Engineer: The target is an ASCH domain-containing protein from Streptomyces: MNSQSLFFHRDYLDAVRSGRKTTTVRFRDPVEMGPVSLVFELDEDVTVPGVVTQVTGKTVAQLSEEDARADGFRDLAELQDRLRYHYPRLTPADAVTIVHFRPAP

The starting binder is a nanobody: QVQLVESGGGLVQPGGSLRLSCAASRSDLRFSSVGWYRQAPGKERESVASHFVGRSPTYADSVKGRFTISRDNAKNTVYLQMNSLKPEDTAVYYCTTINRFKNEESWGQGTQVTVSS

Modelled complex:
């Protein structure tokens, strides 16, 4: 019963299910390769089984346009704006994790 | 909108103990990673203890075996038990939370811990 979970804001359910969002950028959220529950914040939370296929580390300064698009954003500026909104004290030197995942069949 | 209020700091002699509390309001800690940071005068802020969602607690090497983070989700409260305190533990201690659905970090106002004879 020790499966890991990745929690998402409700707005990401469609993007994850459609394959437009294949990564999530995490700060201080340890994640391992293998099975994962993808949990979306709704009135009754929705859980989608999935698999973490790759975990890579970058600093905030190292994030790229490709990282942003895989994360479901239009471009790097949008990703950076979102990170600044969520983590006002985040610096370019801080480490983040790029978690690659997919819904299980 | 999450508000975090720390308490339990103060002046204590070396070797003494303190228990810090952090009351969260307008938050559901079941879905939050929680942590304690500290900052001494003239030093960078450093992580002391973290308790990520679904994981075991982790600690800075300097406090391992002496400090224990815990939480009571029913009371929406995070704790830091500090034993065997040393003068180098003197700092302002901050409670932090990250709501994992929204990935939003919140910080308390801090509570002063002073370890001095």
């Amino acid at each position: 019963m020790n499966s890991q979970s990745l929690f998402f804001h409700r707005d990401y359910l469609d993007a994850v299910r459609s394959g437009r969002k294949t990564t999530t950028v995490r700060f201080r959220d340890p994640v391992e390769m293998g099975p994962v529950s993808l949990v979306f914040e709704l009135d009754e939370d929705v859980t989608v089984p999935g698999v973490v296929t790759q975990v890579t580390g970058k600093t905030v300064a190292q994030l790229s346009e490709e990282d942003a698009r895989a994360d479901g954003f239009r471009d790097l500026a949008e990703l950076q704006d979102r990170l600044r909104y969520h983590y006002p004290r985040l610096t370019p030197a801080d480490a983040v994790t790029i978690v690659h995942f997919r819904p299980a069949p | 909108q999450v508000q975090l209020v720390e308490s339990g700091g103060g002046l204590v002699q070396p070797g003494g103990s303190l228990r810090l509390s952090c009351a969260a309001s307008r938050s559901d800690l079941r879905f939050s990673s929680v942590g304690w940071y500290r900052q001494a005068p003239g030093k960078e802020r450093e992580s002391v203890a973290s308790h990520f969602v679904g994981r075991s607690p982790t600690y800075a090497d300097s406090v391992k075996g002496r400090f224990t983070i815990s939480r009571d989700n029913a009371k929406n409260t995070v704790y830091l038990q500090m034993n065997s305190l040393k003068p180098e533990d003197t700092a302002v201690y901050y409670c932090t939370t990250i709501n994992r659905f929204k990935n939003e970090e919140s910080w308390g106002q801090g509570t002063q811990v002073t370890v001095s004879s």

Where do they meet?

Analyst: Structures and outcomes here are computed rather than measured, and may be mistaken. Numbering runs sequentially along each chain, not by an antibody scheme. The site spans the target's strand residues F7, V39 and F40, its F27–V31 loop, and its H86–R89 stretch. The binder's CDR3 reaches all three areas, with CDR1, CDR2 and some framework residues alongside.

Engineer: If I98→L and F101→Y go into the binder, is the complex more or less stable?

Analyst: Much less stable, by prediction. In the parent, the best design so far, I98 rests against target R28 and Y87, and F101 against target F7, V39, F40 and E41. The variant cannot be placed reliably. Shifted branching or an added hydroxyl may spoil a close fit.

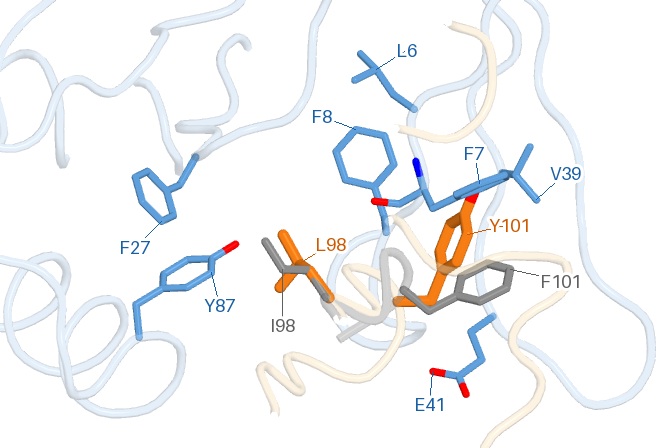
I98→L and F101→Y overlaid on the parent's pose near target F7, V39 and Y87, with old side chains gray, new ones orange and target residues blue. In every panel, a dashed line is a polar contact in that particular model; the discussion ignores those that don't recur across predictions.

Engineer: Is the F101→L, E104→G variant a weaker or stronger partner?

Analyst: Far weaker, it appears from the prediction, with no dependable binding position. Binder E104 only grazes target Y85 and H86, so losing the F101 ring is the likelier cause, although glycine could also loosen CDR3.

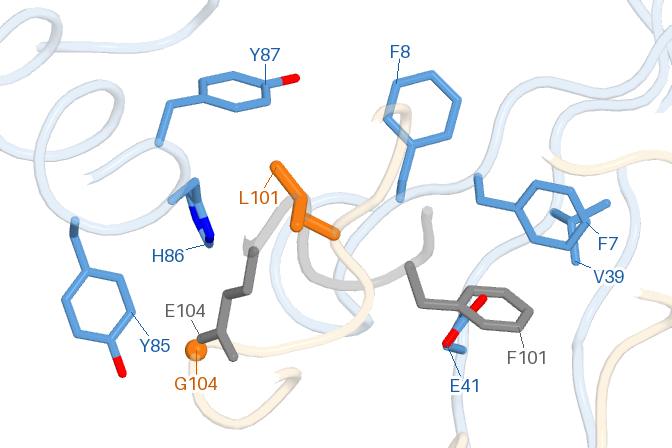
F101→L and E104→G with target F7, V39, Y85 and H86.

Engineer: Tighter or looser binding after I98→Q and N103→V?

Analyst: Much looser, as modelled, and the new contacts are uncertain. Both original residues lean on target Y87. Glutamine brings a polar amide into a hydrophobic contact, while valine takes one away nearby; either could be responsible.

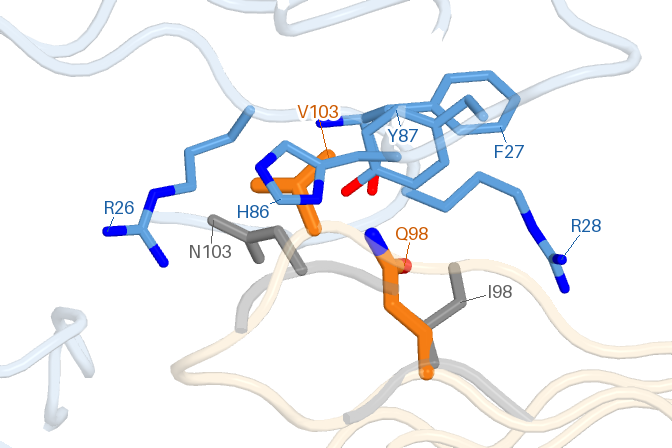
I98→Q and N103→V overlaid on the parent's pose near target R28 and Y87.

Engineer: With G35→K and E104→K, would the complex be more or less stable?

Analyst: Less stable, the prediction says, with no clear docking arrangement. Binder G35 has no lasting target contact and E104 hardly any, so lost contacts don't explain it. Added bulk or positive charge near target R28 might.

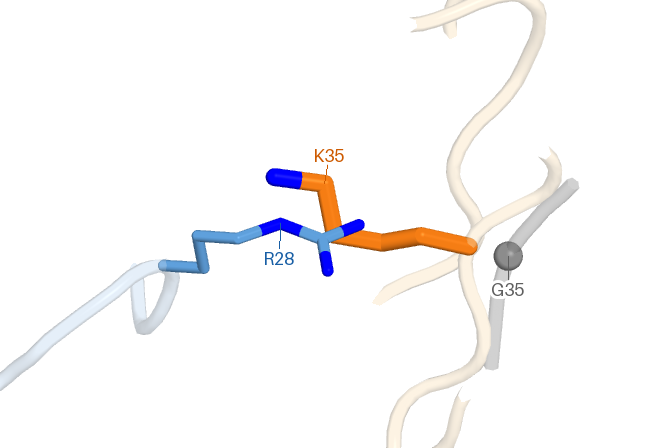
G35→K overlaid on the parent's pose near target R28.

Engineer: Do V53→I and K102→R make a weaker or stronger partner?

Analyst: A far stronger one, by prediction, and it becomes the parent. Binder I53 touches target F7 as valine does. R102 keeps the backbone hydrogen bond to target H86, and adds contact with target H9 and a salt bridge to target E41. Arginine's longer reach plausibly explains the gain, though this round doesn't separate the mutations.

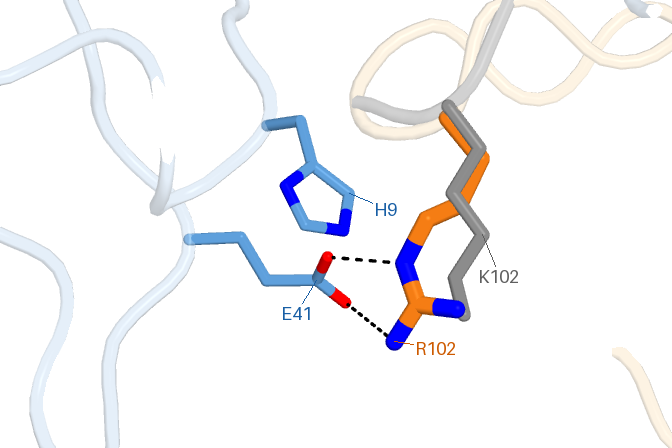
K102→R with target H9 and E41.

Engineer: Is binding tighter or looser after I98→V and R100→K?

Analyst: Predicted to be much looser, with no trustworthy placement. The parent's R100 forms a salt bridge with target D29 and hydrogen bonds to target Y87 and the F27 and R28 backbone. Lysine keeps the charge but probably cannot span that network, and valine shortens the side chain meeting target R28 and Y87.

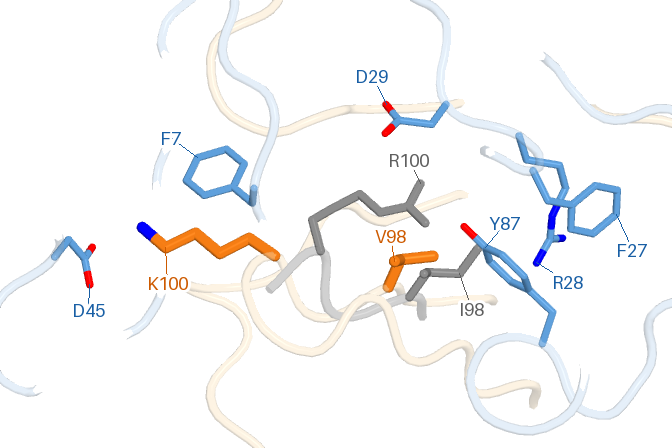
I98→V and R100→K with target F27, R28, D29 and Y87.

Engineer: Would F31→A with R100→F leave the complex more or less stable?

Analyst: Much less stable, as computed. Binder A31 still touches target F7, but F100 merely lies against target D29, without arginine's salt bridge or hydrogen bonds. The bonds from binder S50 to target R28 and binder R102 to target H86 also go. A nonpolar ring seems ill suited to this polar spot.

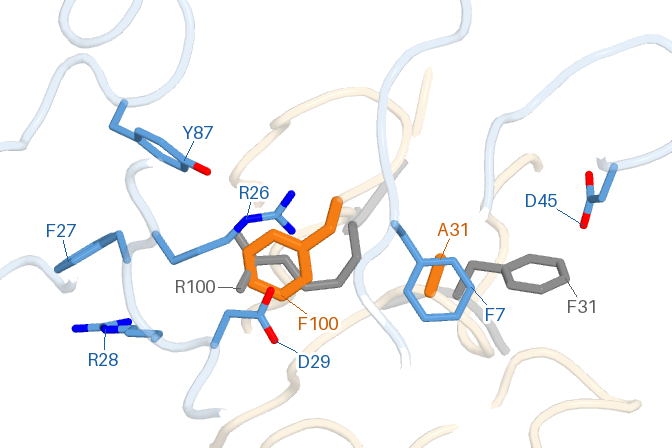
F31→A and R100→F with target F7, R28 and D29.

Engineer: Is the F52→Y, R102→L variant a weaker or stronger partner?

Analyst: Far weaker, the prediction suggests, and its position is unresolved. Leucine cannot reproduce the R102 salt bridge to target E41. Tyrosine adds a hydroxyl to the ring lying against target R28 and P30, with an effect that can't be separated out.

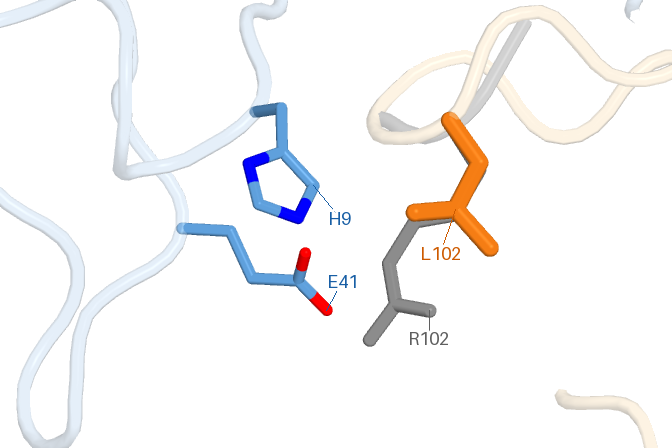
R102→L with target H9 and E41.

Engineer: Tighter or looser after F52→G and F101→L?

Analyst: Much looser in the model. Glycine gives up target R28 and P30, and L101 retains only target F7. Binder Y37 and S50 lose their hydrogen bonds to target R28, while binder R55 switches its salt bridge from target E32 to D29. A salt bridge gained between binder E105 and target R28 apparently cannot compensate.

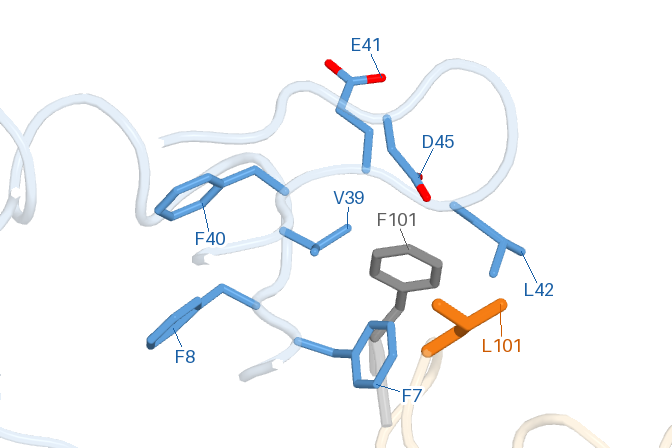
F101→L with target F7, V39, F40 and E41.

Engineer: If S50→A and F101→P go in, is the complex more or less stable?

Analyst: Much less stable is the expectation, and no convincing arrangement emerges. Alanine lacks the hydroxyl that bonds to target R28. Proline removes the aromatic ring and constrains the backbone, which may disturb the main-chain hydrogen bond with target H9.

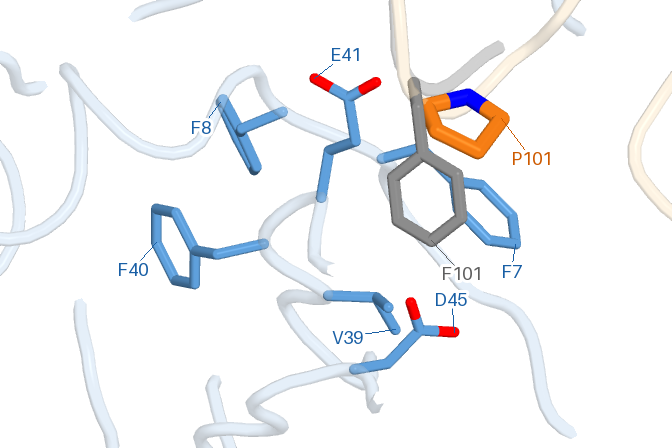
F101→P with target F7, V39, F40 and E41.

Engineer: A weaker or stronger partner with G54→S and R100→W?

Analyst: Far weaker, as predicted, with no settled orientation. Binder G54 makes no persistent contact, though its flexibility could matter. Tryptophan is bulky and uncharged, so it cannot replace arginine's salt bridge to target D29.

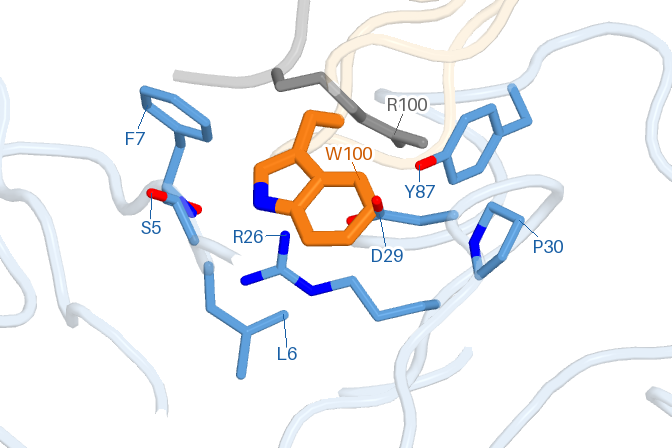
R100→W overlaid on the parent's pose near target F7, D29 and Y87.

Engineer: Tighter or looser binding after F31→Y and S50→D?

Analyst: Tighter, by prediction, so both mutations join the parent. Binder Y31 keeps the contact with target F7, while D50 turns a hydrogen bond to target R28 into a salt bridge. Pairing that positive charge is a reasonable explanation, but tyrosine may contribute.

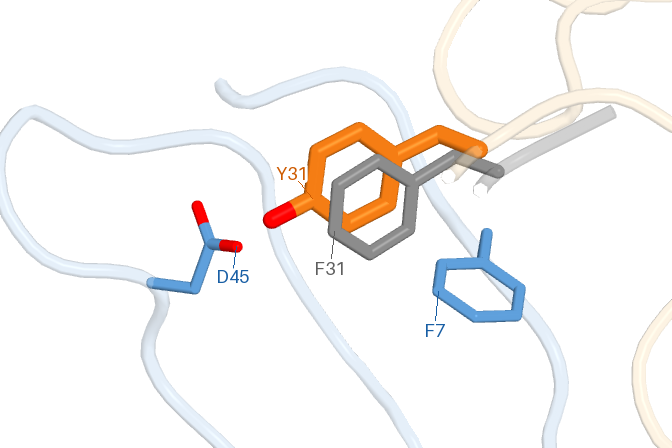
F31→Y with target F7 and D45.

Engineer: Would F52→L and F101→N make the complex more or less stable?

Analyst: Less stable, as modelled. Binder L52 still meets target R28 and P30, but the small, polar N101 keeps only target F7. Binder S33 and V34 gain hydrogen bonds to target R28, and I98 reaches target F27. Against that, binder Y37 lets go of R28 and I53 leaves F7, so the rearrangement seems an incomplete repair.

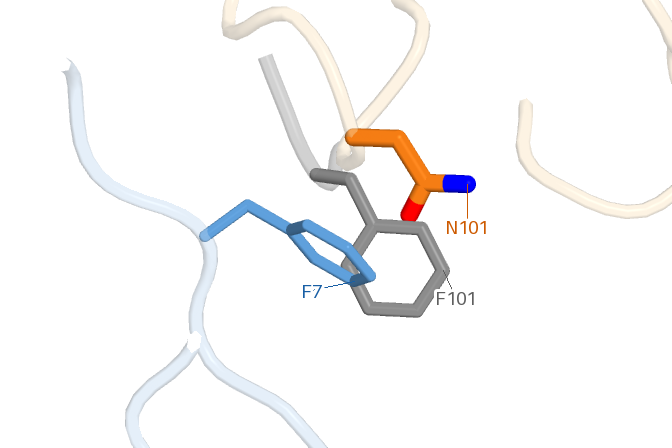
F101→N near target F7, with the parent overlaid on the new pose.

Engineer: Is the R100→S, N103→S variant weaker or stronger?

Analyst: Far weaker, it appears from the model, and it sits differently on the target. Binder S100 touches target Y85 and bonds to its backbone, abandoning the network around target D29. S103 loses the backbone bond to target H86. Serine is probably too short to stand in for arginine.

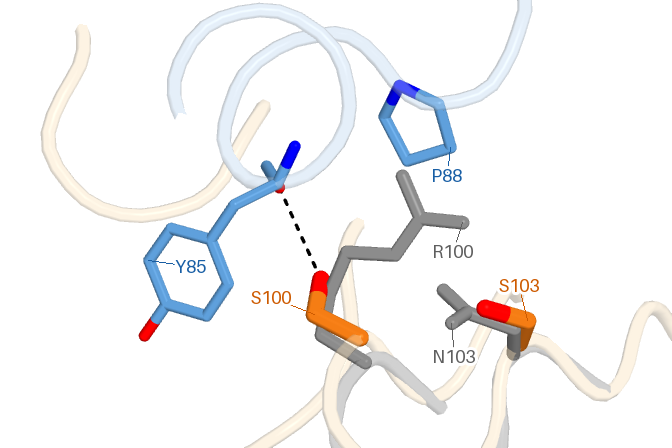
R100→S and N103→S near target Y85 and P88, with the parent overlaid on the new pose.

Engineer: Tighter or looser with F52→L and R55→K?

Analyst: Much looser, by computation, with no reliable fit. The parent's R55 hydrogen-bonds to target Q4 and the P30 backbone, and pairs with target E32. Lysine may be unable to serve all those partners. Binder L52 keeps its contacts in the previous round, which points toward R55 without proving it.

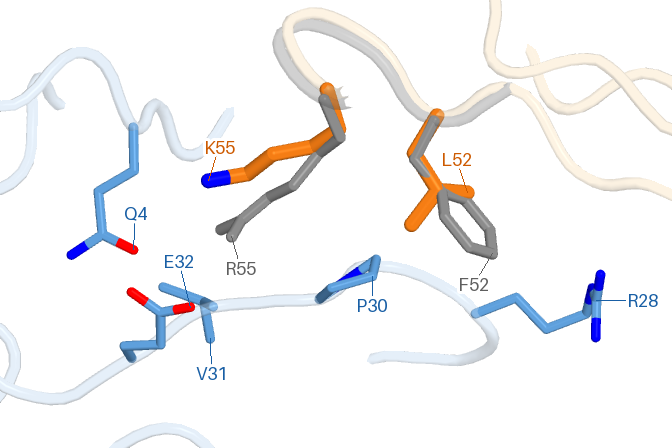
F52→L and R55→K overlaid on the parent's pose near target Q4, R28, P30 and E32.

Engineer: If S33→T and I53→Y go in, is the complex more or less stable?

Analyst: More stable, the prediction says, and this becomes the parent. Binder S33 has no consistent contact, whereas T33 lies against target R28 and bonds to its backbone, perhaps steadied by the added methyl. Y53 stays on target F7. Binder T96 replaces Y37 as a hydrogen-bond partner of R28, I98 reaches target F27, and N103 bonds to target Y87. Either mutation could drive these shifts.

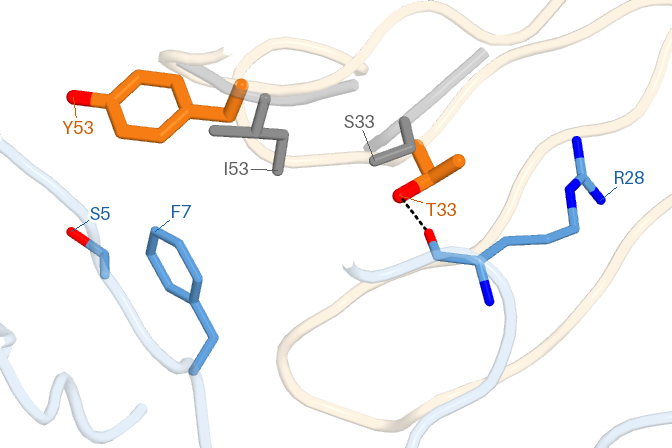
S33→T and I53→Y with target S5, F7 and R28.

Engineer: Do V34→I and I98→T give a weaker or stronger partner?

Analyst: A far weaker one is predicted, with its placement in doubt. Binder V34 only brushes target R28, but I98 nestles among target F27, R28 and Y87. Smaller, polar threonine probably fills that space poorly.

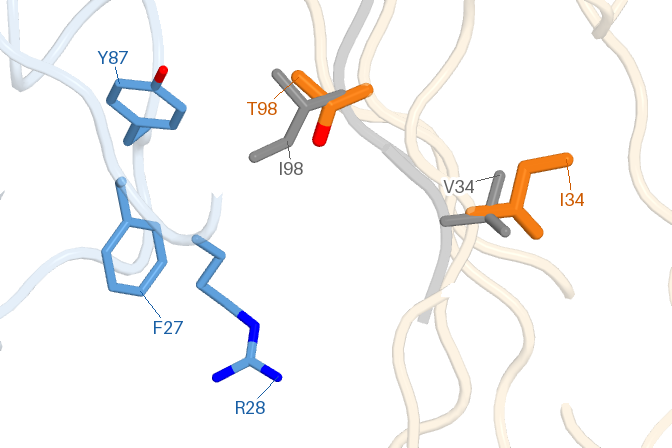
V34→I and I98→T with target F27, R28 and Y87.

Engineer: Tighter or looser after F101→D and R102→F?

Analyst: Expected to be much looser, with no credible binding geometry. Aspartate puts a negative charge where the parent's ring meets target E41 and D45, inviting repulsion. Phenylalanine at 102 removes a positive charge near target R10, but also the salt bridge to E41.

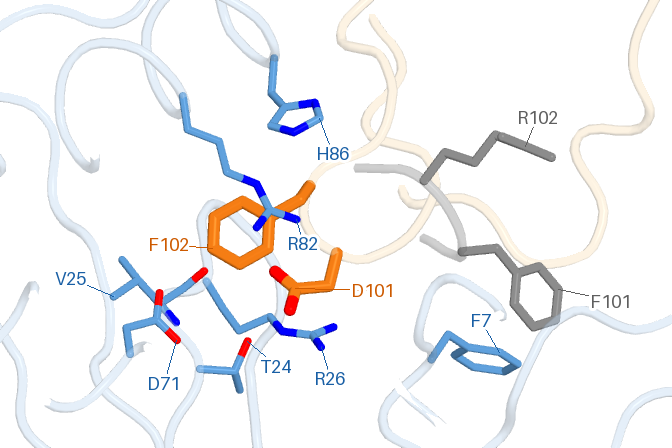
F101→D and R102→F overlaid on the parent's pose, with target F7, R26 and H86.

Engineer: With D50→Y and F101→M, is the complex more or less stable?

Analyst: Much less stable in the prediction, and the new contacts can't be assigned. Tyrosine forfeits the salt bridge to target R28, and flexible methionine may not match a flat ring against target F7, V39 and F40.

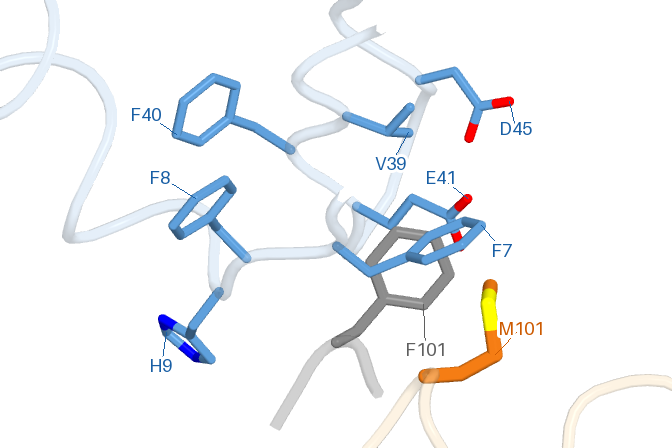
F101→M with target F7, H9, V39 and F40.

Engineer: Which design comes out best overall?

Analyst: The one carrying F31→Y, S33→T, S50→D, V53→Y and K102→R. It has a confidently modelled interface and is predicted to bind far better than the start: QVQLVESGGGLVQPGGSLRLSCAASRSDLRYSTVGWYRQAPGKERESVADHFYGRSPTYADSVKGRFTISRDNAKNTVYLQMNSLKPEDTAVYYCTTINRFRNEESWGQGTQVTVSS

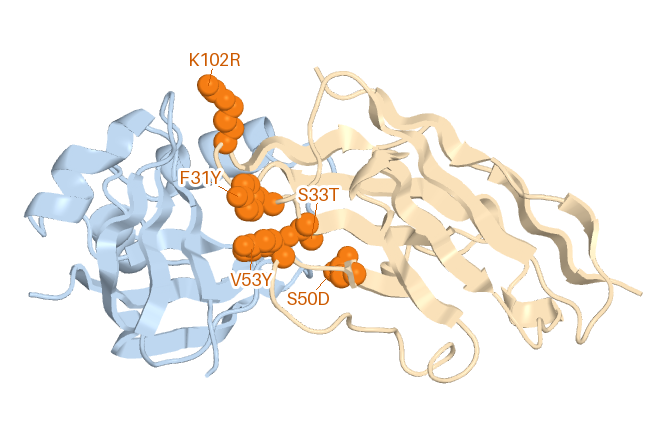
The whole final complex, with the target pale blue, the binder pale orange and side chains that differ from the start as orange spheres.

Engineer: So what does this target want from a binder?

Analyst: The predictions favor a CDR3 with hydrophobic I98 against target F27, R28 and Y87, R100 bonding to target D29 and the neighboring backbone, and F101 covering the target's F7, V39 and F40 patch. Every variant altering one of these three fares worse, even with similar side chains, although mutations always come in pairs, so individual roles are inferred.

Around that core, they favor surrounding target R28 with the binder's acidic D50 and E105, hydroxyl-bearing T33 and T96, and aromatic Y37 and F52. They also favor arginine at binder 102 for target E41 and at 55 for the target's P30 backbone, with tyrosines at 31 and 53 accommodated beside target F7. They argue against trading those interface arginines for lysine or uncharged residues, replacing the ring at 101, or introducing lysines at 35 and 104 together.